# Side-chain choices in a minibinder for a DUF4145 domain

This site poses a double chemical problem: a binder must cover a largely nonpolar helical surface fringed with charges, and also satisfy the backbone hydrogen-bonding groups of a neighboring strand. The target is a DUF4145 domain-containing protein from Enterobacteriaceae, and the binder has 63 residues. All structures and outcomes here are computed predictions rather than measurements.

Target: MFDLTHFRELTLTSHQADRILAIIRSQDDIGIYLRTHLLIEQSLEAWIICASGNRNFFSGFGENINMDFAVKAQLAMNYGMSPELNKFIRKFNNFRNKRSHQIDNSDITSSEIDSLTGLIERGYPDSLVPVRDFRLGVYEGENRVVRFSESSTSLRDKLIMLFAMFSMRVHYEAECLNTSQS

Starting binder: MKLEEMVEVVKTILKDIVALLGKPDDAVWIQVPFRDDDGRRYDIFVKLMSDGETYIENVKRLN

This is the structural model for those sequences.
């Protein structure tokens, strides 16, 4: 049975954001991909731990044995994560990998955003905010709304919003899995 | 999914968004439409204050 309570403990703690911010302080597009990748990987690990019922699942890794992100994504799918969400995760990882190997691929492209958008929309739960309606408000002396579907919204902000949609979806799927197994 | 559970997810997402944006001193909010298992529709407003604390600005039932 998927341990939803433990999944929430692992994924809904506020101090994870502070740790990631301390590791990556870049304002460039590489930094956003790297920080987002770390958050997604933590969600994958939490999924595997909570689906396997083994809180020590990753004990001993990181010395001479390292589990790749792609293997974690496959395990999460084998443990009940939807194939559609998993395709989003894998595509995100491909785009992040491009940045770690080539200097000239640092900028986020509209093609990458369009690809990730198409993937997150497949099977997206009707209970959650539609991708095209997603928005973020920023108050910097005046109230300003950043909308995912607007052409004026930066590709950087759209990537951050895609991460938010991923986060809502993975928590939704975890709860659905827990409910179906009880 | 229950409303309380979604509110906690939204709070965490907002903190992660602000961490990714790199704006720790700005107030940031998110508005999330949500439909629970019973078909009740909500509009969830969560605001991250400049001191780093999240606050439920408003949760409004729509039906």

The binder's first helix lies against the target's helices, while its first strand pairs with target G137 and Y139. Each mutant is made from the current lead, initially the starting design, and compared with it.

1. I13→F alters a binder helix residue that rests against target A164, S167 and M168. The change seems to hurt predicted binding badly. No reliable pose emerges, so the reason is an inference: a space that suits isoleucine may be too tight for a rigid ring.

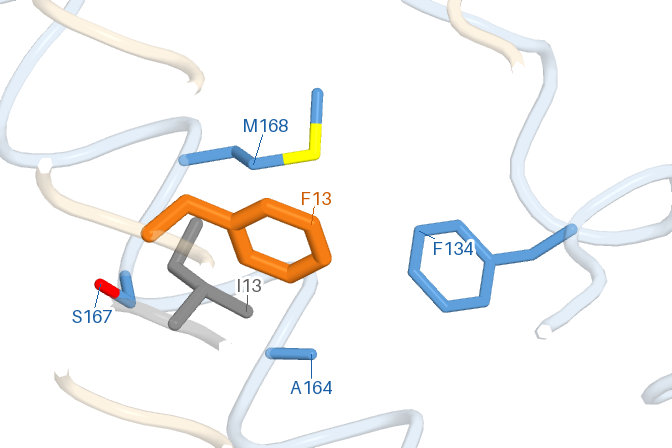
Binder I13→F near target F134, A164, S167 and M168, with the old side chain gray, the new one orange and target residues blue. Each close-up shows one of several predicted models, with close polar atoms joined by dashes; the text goes by what most predictions agree on, which may be fewer bonds.

2. V9→E replaces a binder helix valine that touches target H171. If this swap is made, predicted binding is far poorer. The mutant cannot be placed with confidence, perhaps because partly burying a carboxylate costs too much lost hydration.

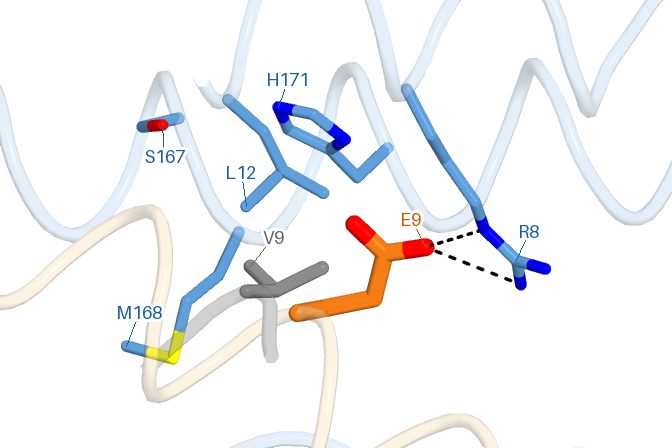
Binder V9→E near target R8, L12, M168 and H171.

3. L20→E, D26→W and R35→A come together. Binder helix residue L20 touches target R35, I160 and F163, binder loop residue D26 lies near target E140, and binder strand residue R35 pairs its backbone with target S127. For this trio, predicted binding worsens greatly, and the pose is uncertain. Charge in the leucine's greasy site is a plausible cause, but that swap is not tested alone.

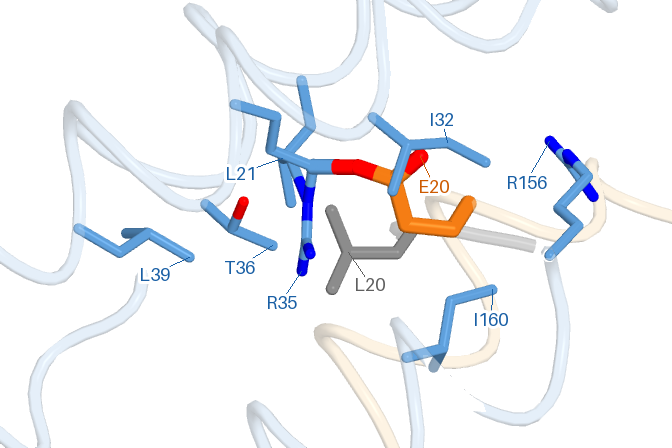
Binder L20→E near target R35, T36, L39, R156 and I160.

4. I17→V shortens a binder helix residue that contacts target L136, I160 and A164. The modelled interaction is essentially unaffected. Valine loses A164 but keeps the other two, which apparently suffices. The current lead retains isoleucine.

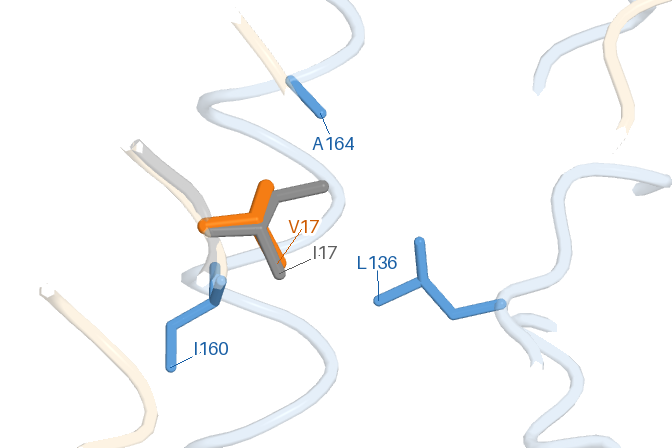
Binder I17→V near target L136, I160 and A164.

5. M1→N changes the binder's first residue, which lies against target H171, Y172 and E175. Taken on its own, the swap appears to disfavor predicted binding. Asparagine finds no lasting contact, probably being too short and polar to follow methionine across those rings.

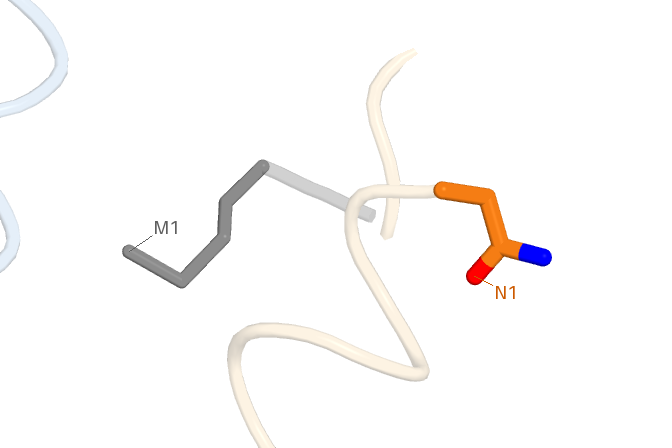
Binder M1→N, with the old binder laid onto the new pose.

6. I13→W returns to the binder position facing target A164, S167 and M168. Compared with the current lead, it is predicted to reduce affinity sharply. As with phenylalanine, there is no dependable pose, which strengthens the case for a size limit.

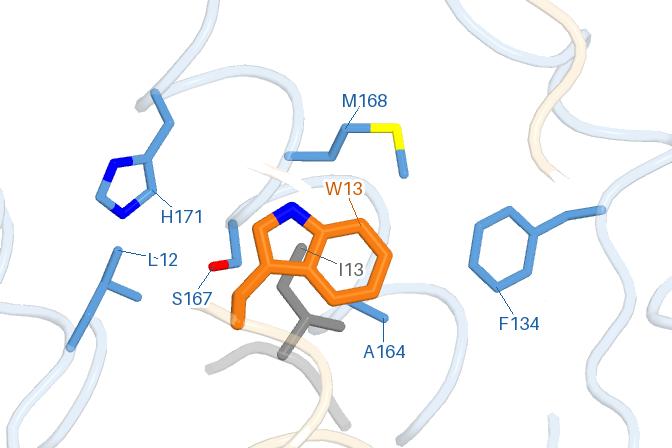
Binder I13→W near target F134, A164, S167 and M168.

7. E5→T replaces a binder helix glutamate that forms a salt bridge with target R8 and sits near target E175. The change seems to help predicted binding greatly, and this mutant becomes the current lead. Threonine only grazes both residues, while binder L20, W29 and F34 gain packing against target T36, Y139 and L128, respectively. Relieving repulsion from E175 may be worth more than the lost salt bridge.

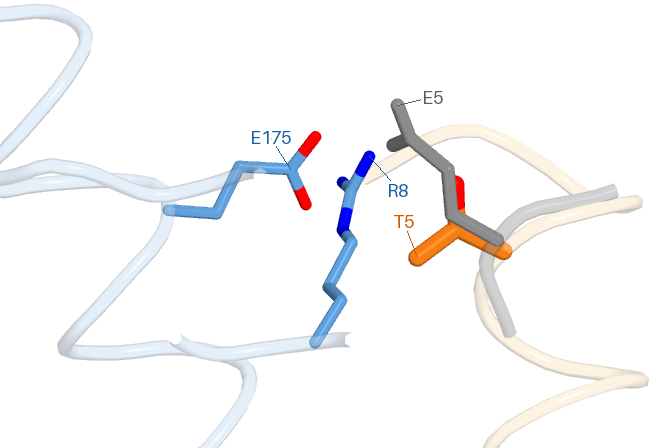
Binder E5→T near target R8 and E175.

8. W29→S changes a binder strand residue that pairs with target G137 and covers target Y139 and V145. If this swap is made, binding is expected to be far poorer. Serine keeps the backbone pairing and hydrogen-bonds to Y139, but no longer reaches V145. The new bond probably cannot repay the loss of the broad indole surface.

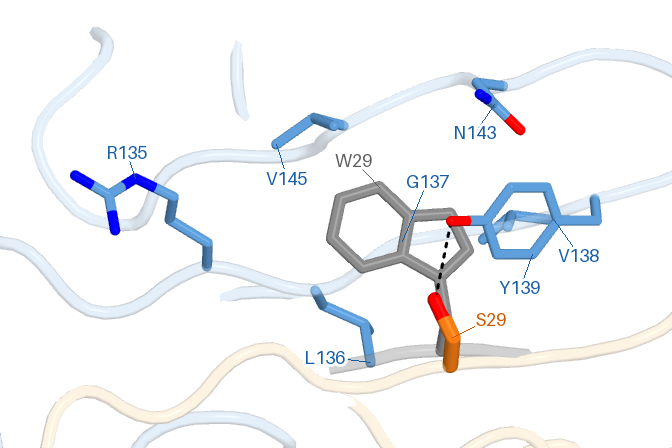
Binder W29→S near target G137, Y139, N143 and V145.

9. V10→I, T12→G and W29→S come together. In the binder helix, V10 has no lasting target contact, and T12 touches and hydrogen-bonds to target L12; binder W29 still covers target G137, Y139 and V145. For this combination, predicted binding improves, and all three swaps enter the current lead. Isoleucine reaches target M168, glycine nearly lets go of L12, and serine hydrogen-bonds to Y139 and makes an additional bond to the G137 backbone. Since W29→S alone is predicted to hurt, context matters. The helix swaps may let the binder settle differently, but neither can be credited separately.

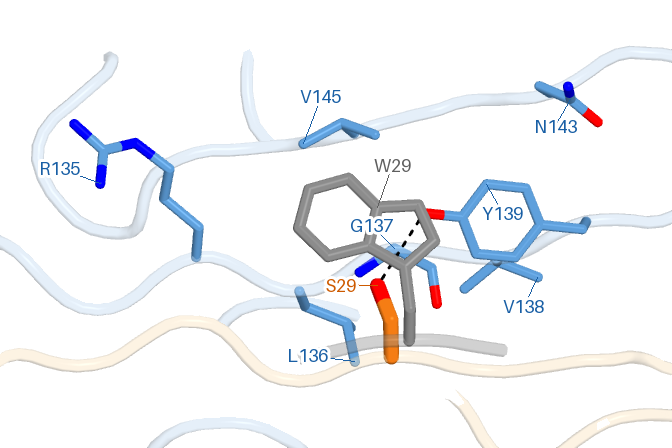
Binder W29→S in the triple mutant, near target G137, Y139 and V145.

10. E8→R reverses the charge of a binder helix residue that just brushes target L12. The modelled interaction is about unchanged, and the swap is not kept. Arginine rests against target L12 and R8, so added packing may be offset by repulsion between the two arginines.

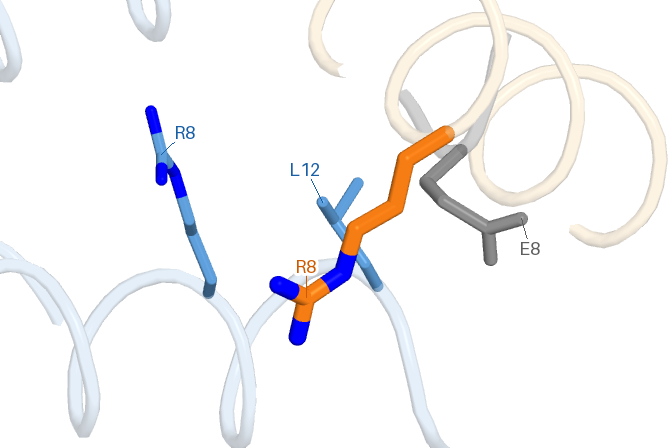
Binder E8→R near target R8 and L12.

11. Q31→E alters a binder strand residue that lies against target R135 and pairs with its backbone. Taken on its own, the swap appears neutral for predicted binding and is set aside. Both contacts persist and no salt bridge appears, suggesting that the backbone matters more here than the charge.

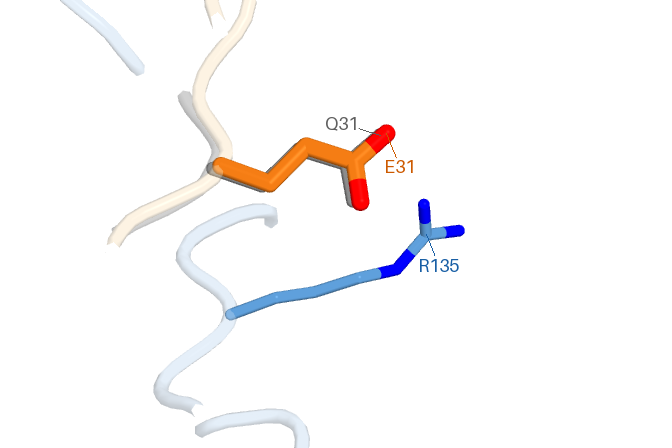
Binder Q31→E near target R135.

12. M1→R revisits the binder's terminal methionine, now against target Y172 and E175. Compared with the current lead, it is predicted to reduce affinity. Arginine finds no stable partner, despite the acidic E175. Together with the asparagine mutant, this suggests that the site favors nonpolar character, and that length alone is insufficient.

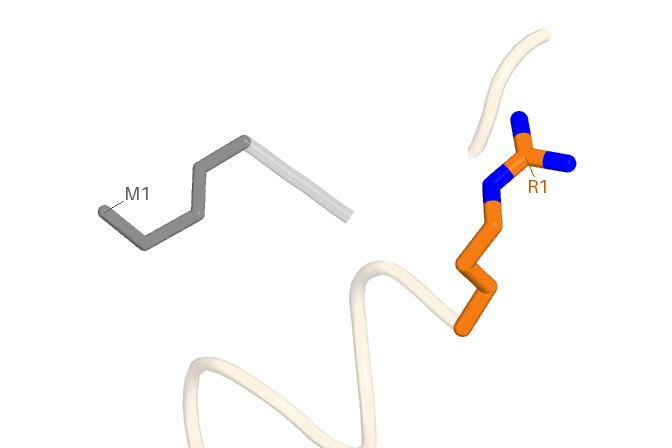
Binder M1→R, with the old binder laid onto the new pose.

13. R35→K changes the binder strand residue that touches target S127 and pairs with its backbone. The change seems to do little to predicted binding, so arginine stays. Lysine keeps the packing without the backbone bond, which may contribute little at this edge of the interface.

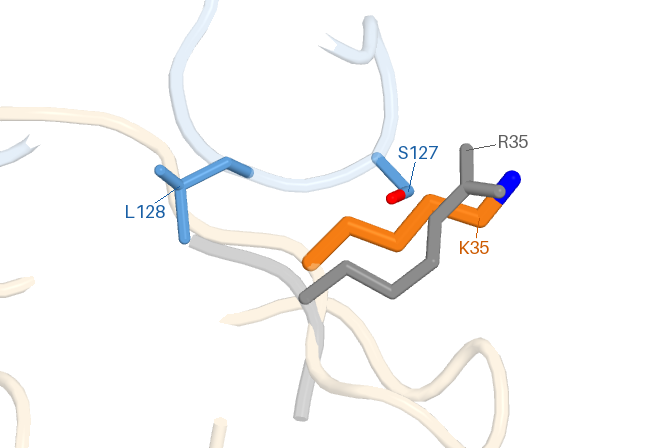
Binder R35→K near target S127 and L128.

14. I10→F replaces the binder helix isoleucine that meets target M168. If this swap is made, predicted binding is much poorer. Phenylalanine still meets M168, while binder S29 loses its additional bond to target G137. These contacts hardly explain so large an effect, though the ring may disturb how the binder's helix and strand fit together.

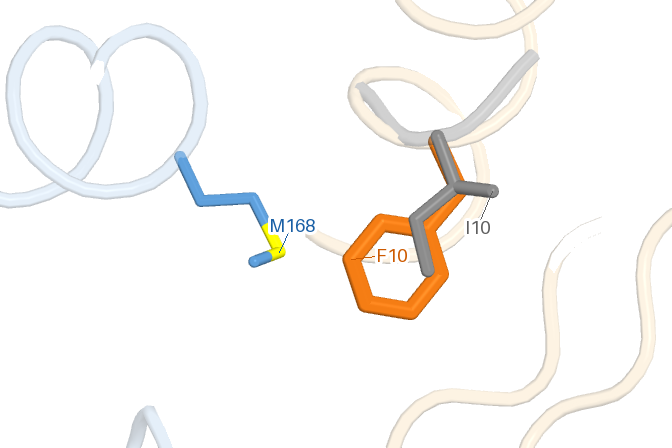
Binder I10→F near target M168.

15. P33→I replaces a binder strand proline that contacts target V129 and D133. Here predicted binding improves, and the mutant becomes the current lead. Isoleucine keeps only D133, while binder M1 regains target H171 and binder V9 regains target M168. A β-branched residue generally suits a strand better than proline, so the gain may come from how the whole binder sits.

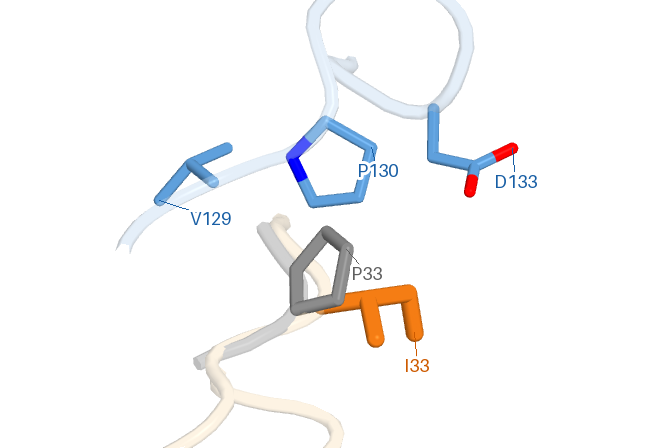
Binder P33→I near target V129, P130 and D133.

16. D26→N removes the charge from a binder loop residue touching target E140. The modelled interaction is largely unaffected, and aspartate stays. Asparagine only skims target V138, Y139 and E140. Water may already screen any repulsion between the two acids.

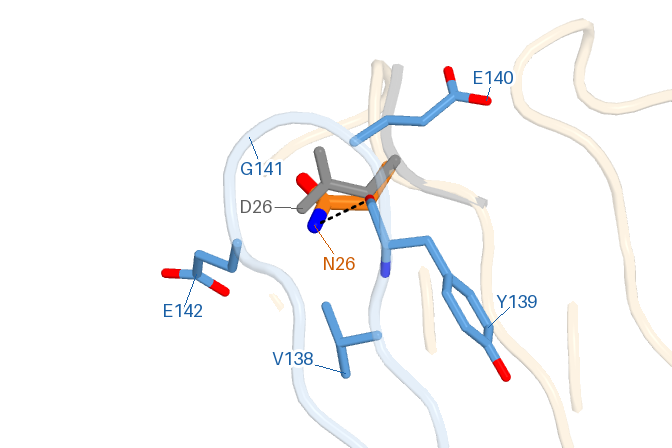
Binder D26→N near target V138, Y139 and E140.

The best design of the series is mutant 15, which carries E5→T, V10→I, T12→G, W29→S and P33→I. It is predicted to bind far better than the start, with a confidently modelled interface.

Final binder: MKLETMVEVIKGILKDIVALLGKPDDAVSIQVIFRDDDGRRYDIFVKLMSDGETYIENVKRLN

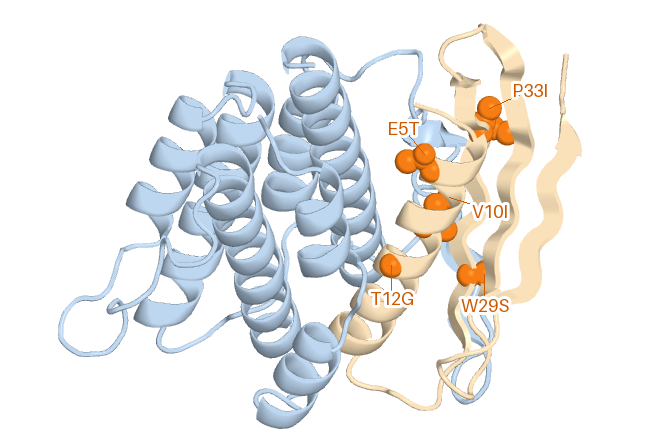
The final complex, with the target pale blue, the binder pale orange and side chains that differ from the start as orange spheres.

The predictions favor a binder helix with a closely fitted aliphatic face. Binder V9, I10 and I13 gather around target M168, while binder I17, L20 and L21 surround target I160. Valine is tolerated at 17, but aromatic rings at 10 or 13 and glutamate at 9 are strongly disfavored. Glutamate at 20 is suspect, though tested only in combination. Near the binder's N-terminus, the predictions prefer methionine at 1 to asparagine or arginine, and neutral threonine at 5 to an acid beside target E175.

Along the binder's strand, the favored design pairs A27, S29 and Q31 with the backbones of target Y139, G137 and R135, and has isoleucine in place of proline at 33. Serine at 29 is favored only alongside the swaps at 10 and 12; without them, the predictions argue for keeping tryptophan. Binder positions 8, 26, 31 and 35 tolerate the polar or charged swaps tried singly, with little predicted gain or loss.